# Reading the interface of a minibinder against a NUDIX protein

A leucine on a strand of the target, a NUDIX domain-containing protein, sits among the charged residues facing a three-helix, 65-residue minibinder. All structures and effects described here are computed, with predicted complexes judged at their interface, and none is measured.

Target: MYKNYRKGIFCVVYYRKEFLLLHRKLHWKGWEFPKGGIKRGESKEKAALREVKEETGLDVLKLRKFPVKGRFTYDKRTQASRKARGATYVLFSALVEKNKVRLCRKEHDGFRWCSAEEALGLLTWPNQRHCLEIVAKSLGIRK

Starting binder: GLSPYERFQQVLNAAMDELNYDQIDEFAKQFRAWKAKHDSGDLPYAERMERRIQFVREFMARARQ

Folding the sequences together gives this model.
Amino acid sequence: MYKNYRKGIFCVVYYRKEFLLLHRKLHWKGWEFPKGGIKRGESKEKAALREVKEETGLDVLKLRKFPVKGRFTYDKRTQASRKARGATYVLFSALVEKNKVRLCRKEHDGFRWCSAEEALGLLTWPNQRHCLEIVAKSLGIRK
Amino acid sequence: GLSPYERFQQVLNAAMDELNYDQIDEFAKQFRAWKAKHDSGDLPYAERMERRIQFVREFMARARQ
């Protein structure tokens, strides 16, 4: 039985009033914003910048850390595969250039620039919808 | 040690922290146009990042006037 959690970040990527969602094809299918693990010796901020660049090819103009943390438990198959009970995350937002998106095709097969409302309708996981609401509220887009 | 991209990223983020949202929006428009014309994949990667740093610093010099 695994008791450890992998450390990670969530990063809500935006330009003006639009949010960038990625369509995931690896392990499950659905819409998400960039996320990933923190490497050994890597700060949370460095991990967020790296994940956005790797997953989208976009340069981050401004990174903001939110006082939002969470964790989730993997299903049993994923726990065995990753040798971990689940993952933790710290929430960031990343103001990026709006330019050509260059996906990491190993994990994602599509992307969409969305309004906050569209993004909330598309995001697969409730914790990501919650995180998007927090970022959108901080930007004055939602109440 | 920082990679060439990481060094560029630090310069960019420090610069953006000095700007208001209207200035950041103007930067984003100019940076996109500059990259389309001048950010050639034919140059060595480290040189590309130094040229990006130069663009950021030139923009900031104008914005501070």

At the start, binder Leu12, Met16 and Phe27 gather around that leucine, target Leu61. Each variant is compared with the parent, the best design so far, which changes only where stated.

## Tyrosine 21 to aspartate

What does an acid do at this position in binder helix 2?

Result: Predicted affinity is essentially unchanged, and the substitution is not kept. Neither side chain makes lasting contact with the target.

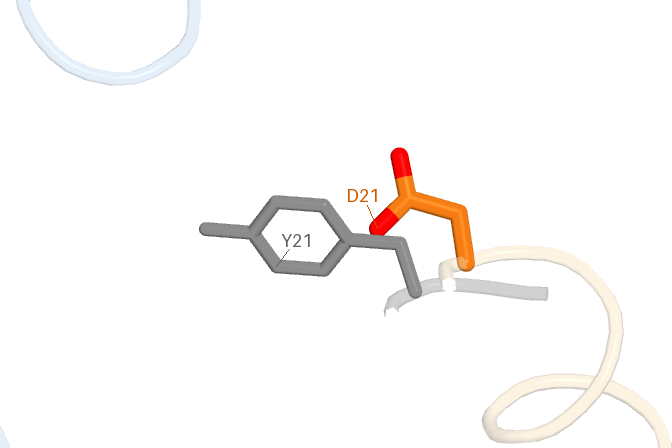
Tyrosine 21 to aspartate, with the old side chain gray, the new one orange and no target residue (blue in other close-ups) near enough to draw. In every panel, a dashed line is a polar contact in that particular model; some don't hold up in repeat predictions, and the text doesn't count them.

## Asparagine 13 to threonine

How does a branched polar residue fare in helix 1?

Result: Computed binding goes up, and this variant becomes the parent. Asn13's hydrogen bonds to the backbone of target Val60 and Leu61 disappear, and Thr13 makes no persistent contact. Binder Ile24 now meets target Leu61, so the benefit may come indirectly, through better nonpolar packing.

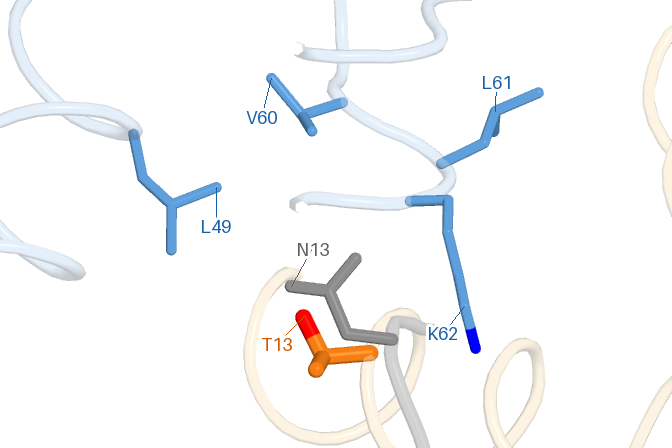
Asparagine 13 to threonine, near target Leu49, Val60, Leu61 and Lys62.

## Arginine 32 to isoleucine

What follows when this helix 2 residue turns nonpolar?

Result: The variant is expected to be a weaker binder. Arg32 hydrogen-bonds to the backbone of target Lys98 and rests against Asn99. Isoleucine touches target Glu97 and Asn99 but cannot donate that bond, probably a poor trade on a polar loop.

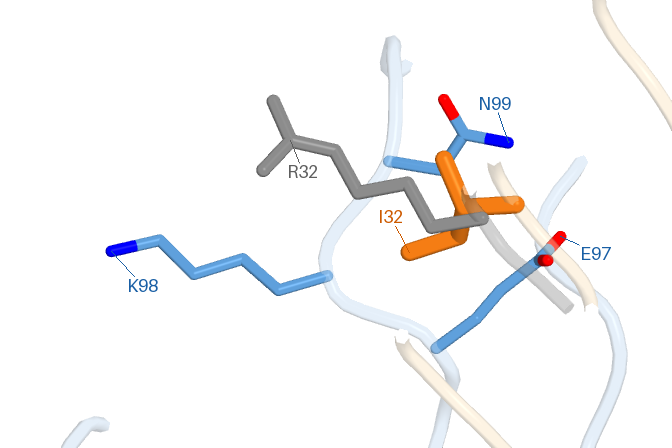
Arginine 32 to isoleucine, beside target Glu97, Lys98 and Asn99.

## Isoleucine 24 to phenylalanine, arginine 32 to histidine

How do two rings in helix 2 compare with the parent?

Result: Predicted affinity is much lower, and the binder cannot be placed reliably. Phenylalanine may crowd target Leu61, where Ile24 sits, while histidine may fall short of the target Lys98 backbone. Their effects cannot be separated.

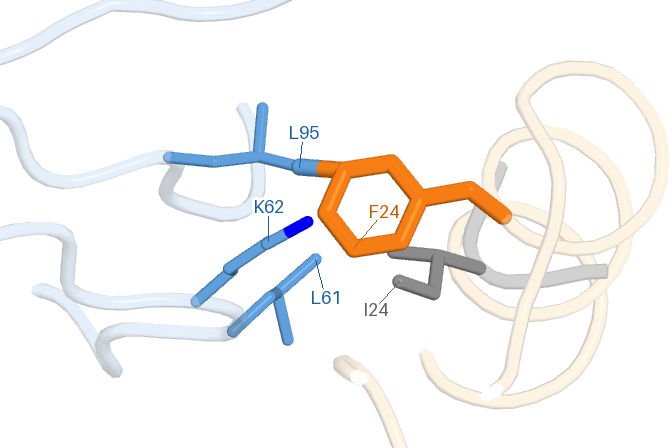
Isoleucine 24 to phenylalanine, with target Leu61, Lys62 and Leu95.

## Phenylalanine 31 to threonine

What happens when this helix 2 side chain shrinks?

Result: The substitution is computed to be strongly unfavorable. Phe31 only grazes target Asp59 and Glu97, and threonine loses even that. The binder moves: its Tyr5 leaves target Lys53 and Asp59 for Leu49, and its Phe8 leaves Asp59. Such faint direct contacts explain little; the ring may instead brace the binder's helices.

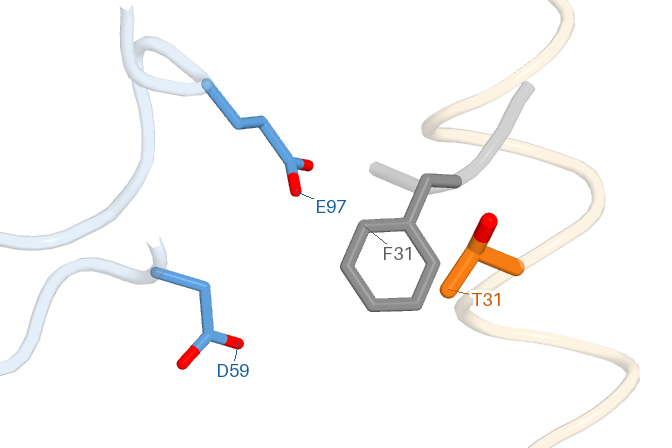
Phenylalanine 31 to threonine, near target Asp59 and Glu97.

## Glutamine 9 to tyrosine, aspartate 25 to glutamate

What comes of larger side chains in helices 1 and 2?

Result: The pair comes out behind in the prediction. Tyr9 keeps glutamine's contact with target Leu49 and its hydrogen bond to the Val60 backbone, and also leans on Val60. Glu25 retains aspartate's bonds to target Tyr15 and Arg16. The binder slides, taking its Tyr5 and Phe8 off target Asp59, but the contacts do not identify which substitution is costly.

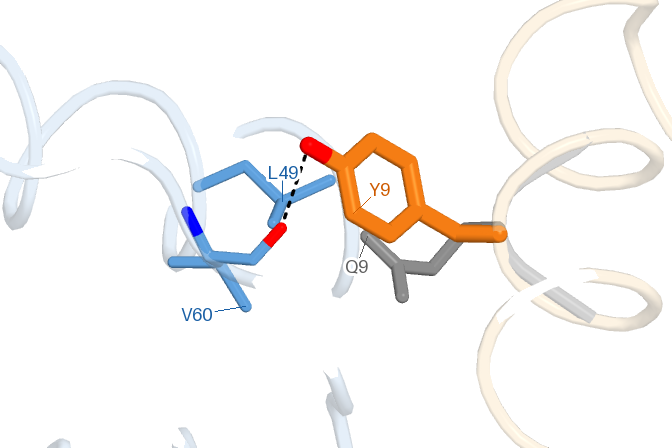
Glutamine 9 to tyrosine near target Leu49 and Val60, with the old binder overlaid on the new pose.

## Leucine 12 to phenylalanine, aspartate 17 to glycine, phenylalanine 31 to tryptophan

How do two bulkier residues and a helix 1 glycine fare together?

Result: Computed binding goes down sharply, with no dependable model of the complex. Glycine removes Asp17's salt bridge to target Lys62 and may loosen the helix. The larger rings might overfill the space by target Leu61 and Asp59; any of the three could be responsible.

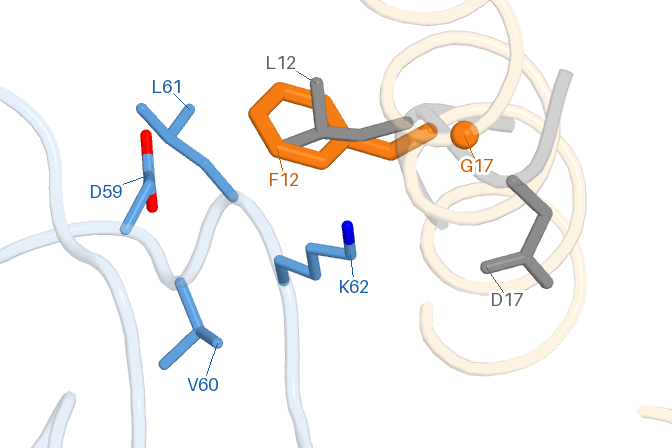
Leucine 12 to phenylalanine and aspartate 17 to glycine, with target Asp59, Val60, Leu61 and Lys62.

## Alanine 28 to glutamate

What does a long acid do midway along helix 2?

Result: The variant falls far behind in the prediction, and its placement is uncertain. Ala28 lies against target Tyr15, in a spot that probably has little room for a large, charged group.

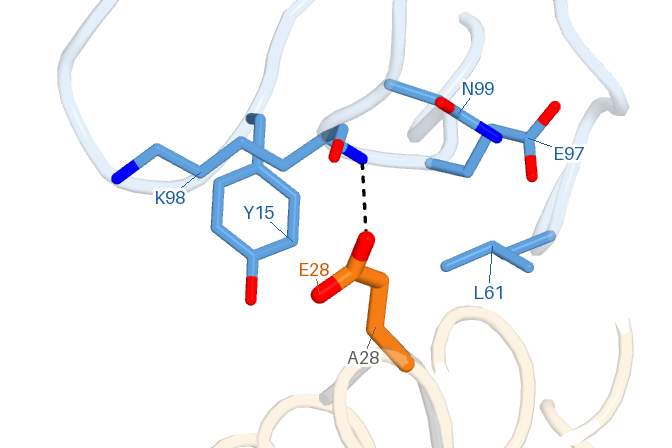
Alanine 28 to glutamate, among target Tyr15, Leu61 and Glu97.

## Glutamine 9 to arginine, tyrosine 21 to glutamate, arginine 48 to alanine

What is the effect of changing a charge in each helix?

Result: Predicted affinity is lower. Arg9 preserves the contacts with target Leu49 and Val60. Glu21 trades tyrosine's contact with target Leu95 in this parent for a salt bridge to Arg16, while binder position 48 stays out of contact. Binder Tyr5 and Phe8 lose target Asp59, so the new bridge may not offset what is given up.

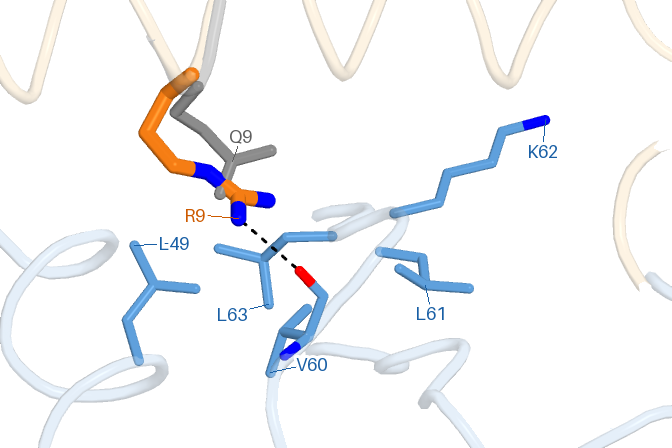
Glutamine 9 to arginine near target Leu49, Val60 and Leu61, with the old binder overlaid on the new pose.

## Leucine 12 to tyrosine, methionine 16 to tryptophan, phenylalanine 27 to isoleucine

How does reshaping this cluster across helices 1 and 2 turn out?

Result: A much weaker binder is expected, and no trustworthy arrangement emerges. All three original residues touch target Leu61. Two larger rings and one smaller side chain plausibly spoil their joint fit around it.

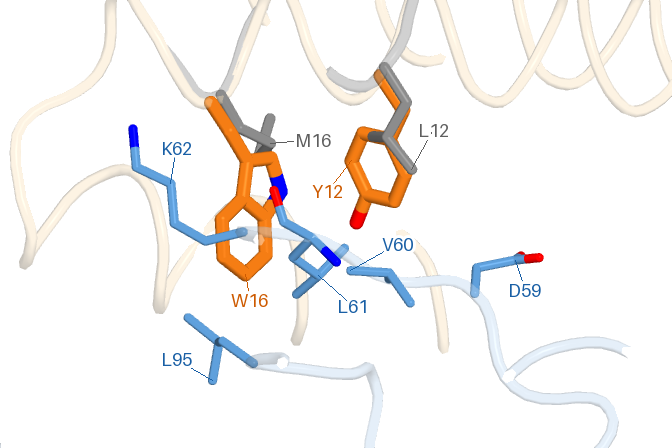
Methionine 16 to tryptophan and leucine 12 to tyrosine near target Val60, Leu61 and Lys62, with the variant overlaid on the earlier pose.

## Aspartate 25 to glutamate, alanine 28 to lysine, phenylalanine 31 to aspartate

What do these charged residues do along helix 2?

Result: Together they are computed to be very unfavorable, leaving the binding geometry unresolved. Glu25 could still reach target Tyr15 and Arg16, as it does earlier. Lys28 may crowd target Tyr15, and Asp31 would bring an acid near target Asp59 and Glu97, though neither is isolated here.

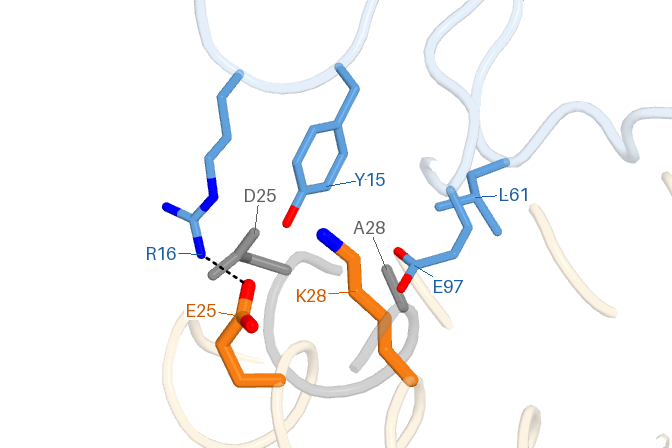
Alanine 28 to lysine and aspartate 25 to glutamate, with target Tyr15, Arg16, Leu61 and Glu97.

## Valine 11 to alanine, phenylalanine 27 to leucine, arginine 52 to tyrosine

How do these substitutions, one per helix, combine?

Result: Computed binding drops steeply, without a credible docked structure. Val11 has no regular target partner, Phe27 touches target Leu61, and Arg52 pairs with target Asp59 despite nearby Lys53. Reduced nonpolar bulk and the missing positive charge could both contribute.

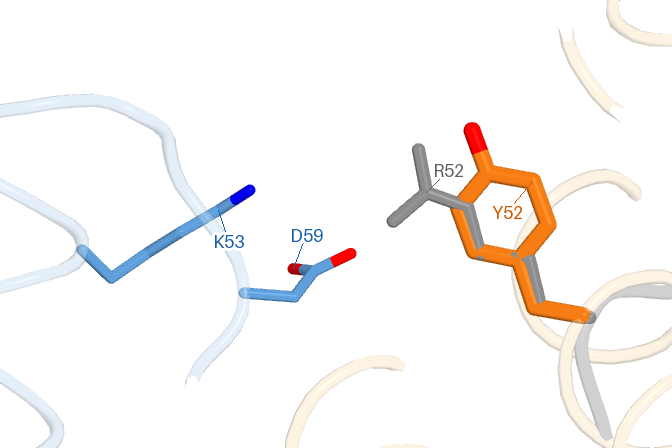
Arginine 52 to tyrosine near target Lys53 and Asp59, with the variant overlaid on the earlier pose.

## Leucine 12 to methionine

What does an unbranched side chain do here in helix 1?

Result: This variant comes out behind in the prediction. Methionine still touches target Leu61, but the binder resettles, its Met16 gaining target Lys62 while its Tyr5 and Phe8 lose Asp59. Leucine's shape may fit better than a more flexible chain.

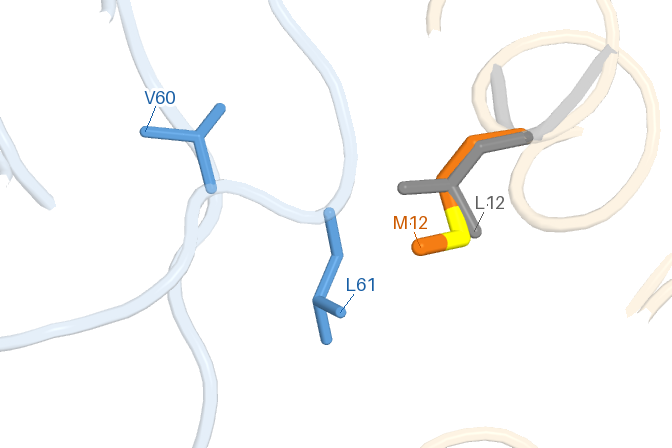
Leucine 12 to methionine beside target Val60 and Leu61, with the old binder overlaid on the new pose.

## Lysine 35 to glutamate

What follows from reversing this helix 2 charge?

Result: Predicted affinity is far lower, and the complex cannot be modelled with confidence. Lys35 forms salt bridges with target Asp59 and Glu97, so glutamate probably turns attraction into repulsion.

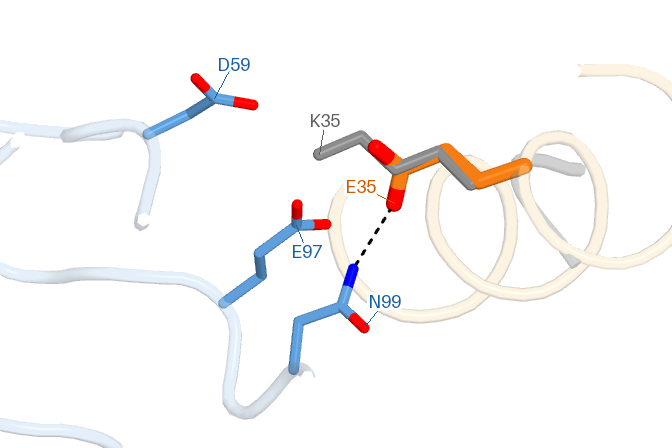
Lysine 35 to glutamate, facing target Asp59, Glu97 and Asn99.

## Glutamine 9 to tyrosine, alanine 63 to valine

How does tyrosine 9 fare alongside a helix 3 substitution?

Result: The variant is expected to be a stronger binder and becomes the parent. Tyr9 again adds packing against target Val60 while keeping the backbone hydrogen bond; binder position 63 remains out of contact. The binder shifts, bringing its Tyr5 to target Leu49 and its Thr13 to Lys62. A similar shift accompanies earlier losses, so movement alone explains little. The contrast with the other Tyr9 variant suggests that binder Glu25 hurts, Val63 helps indirectly, or both.

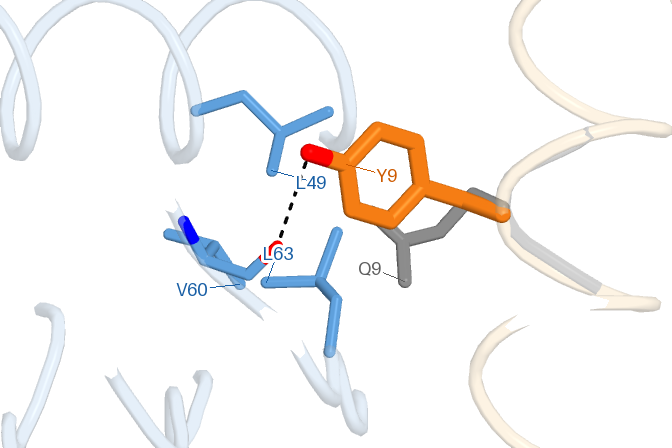
Glutamine 9 to tyrosine near target Leu49, Val60 and Leu63, with the old binder overlaid on the new pose.

## Tyrosine 5 to aspartate, tyrosine 21 to isoleucine

What happens when helices 1 and 2 each give up a tyrosine?

Result: Computed binding goes down a long way. Tyr5 covers target Leu49, whereas aspartate only brushes Lys46. In this parent, Tyr21 touches target Tyr15, Arg16 and Leu95 and bonds to the Arg16 backbone; isoleucine keeps only the Arg16 packing. Binder Tyr9 also loses its hydrogen bond to target Val60, suggesting a looser fit at both ends.

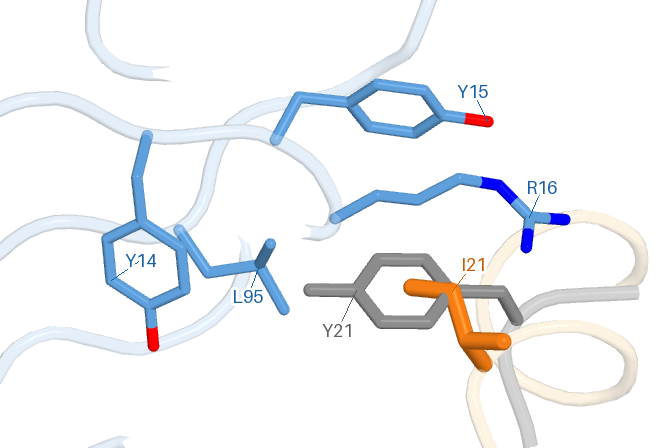
Tyrosine 21 to isoleucine, near target Tyr15, Arg16 and Leu95.

## Serine 3 to aspartate, tyrosine 21 to aspartate, tyrosine 45 to glutamate

What do added acids do in the opening loop and helices 2 and 3?

Result: The set is computed to be favorable and becomes the parent. Previously unengaged binder positions approach target Lys46: Asp3 forms a salt bridge and Glu45 makes a glancing contact. Asp21 keeps only packing against target Arg16, and binder Ala28 gains target Leu61. Charge matching is a plausible reason, though no substitution earns sole credit. Since Tyr21 is dispensable here, the preceding variant may suffer more from losing Tyr5.

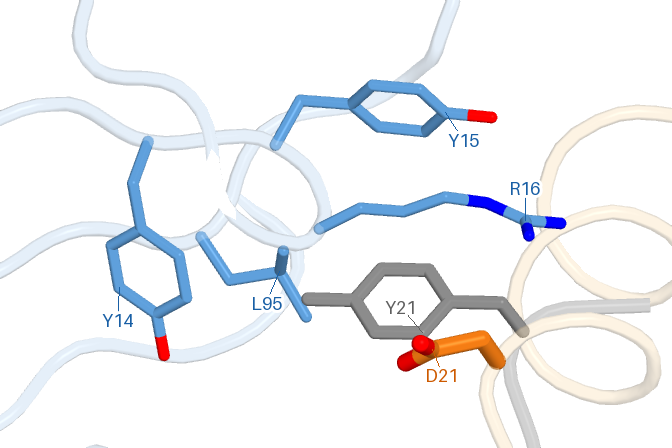
Tyrosine 21 to aspartate, near target Tyr15, Arg16 and Leu95.

## Isoleucine 24 to leucine

What does moving a side-chain branch do in helix 2?

Result: Predicted affinity is much lower. Both isomers touch target Leu95, but with leucine, binder Asp22 loses its salt bridge to target Arg16 and binder Asp25 its packing against Tyr15. Isoleucine's shape may hold these neighbors in position.

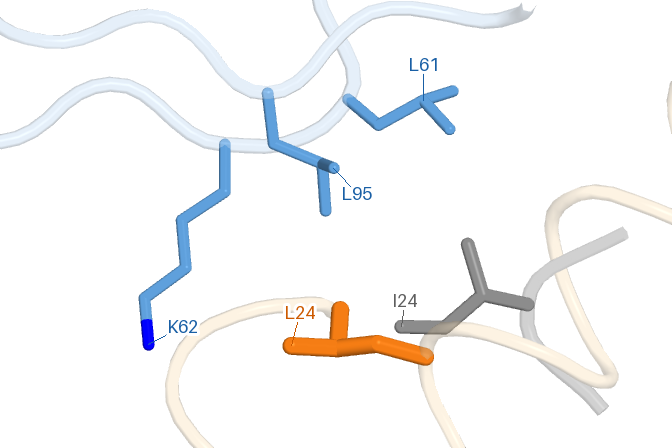
Isoleucine 24 to leucine, with target Leu61, Lys62 and Leu95.

## The final design

The best design carries Asp3, Tyr9, Thr13, Asp21, Glu45 and Val63. It comes out far ahead of the start in the prediction, with a confidently modelled interface.

Final binder: GLDPYERFYQVLTAAMDELNDDQIDEFAKQFRAWKAKHDSGDLPEAERMERRIQFVREFMARVRQ

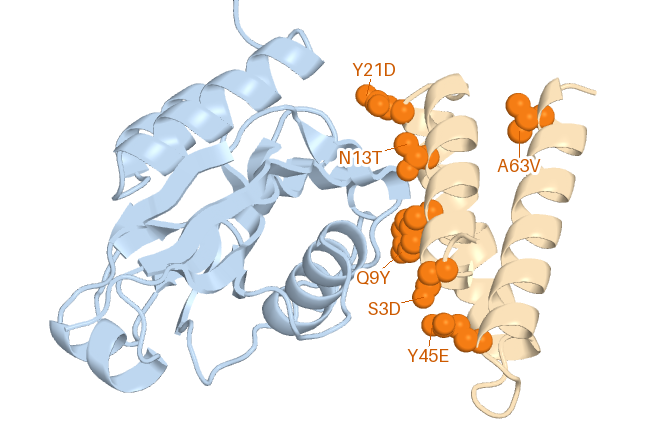
The final complex, with the target pale blue, the binder pale orange and the side chains that differ from the start as orange spheres.

## What this target wants

The predictions favor a closely fitted nonpolar center: binder Leu12, Met16, Phe27 and small Ala28 around target Leu61, with Ile24 against target Leu95 and Phe31 retained. Binder Tyr5 and Tyr9 cover target Leu49. Binder Thr13, favored over asparagine, ends up against target Lys62 and hydrogen-bonded to the Leu63 backbone.

Around that center, they favor complementary charges. Binder Asp3 pairs with target Lys46, binder Asp17 with target Lys62 and Arg64, and binder Asp22 and Asp25 with target Arg16. On the acidic side, binder Arg32 and Lys35 meet target Glu97 and Asp59.

They argue against acids at binder positions 28 and 35, a small residue at 31, a nonpolar one at 32, and even conservative swaps at 12 and 24. Added bulk around target Leu61 also looks unfavorable, although that evidence comes from combined substitutions.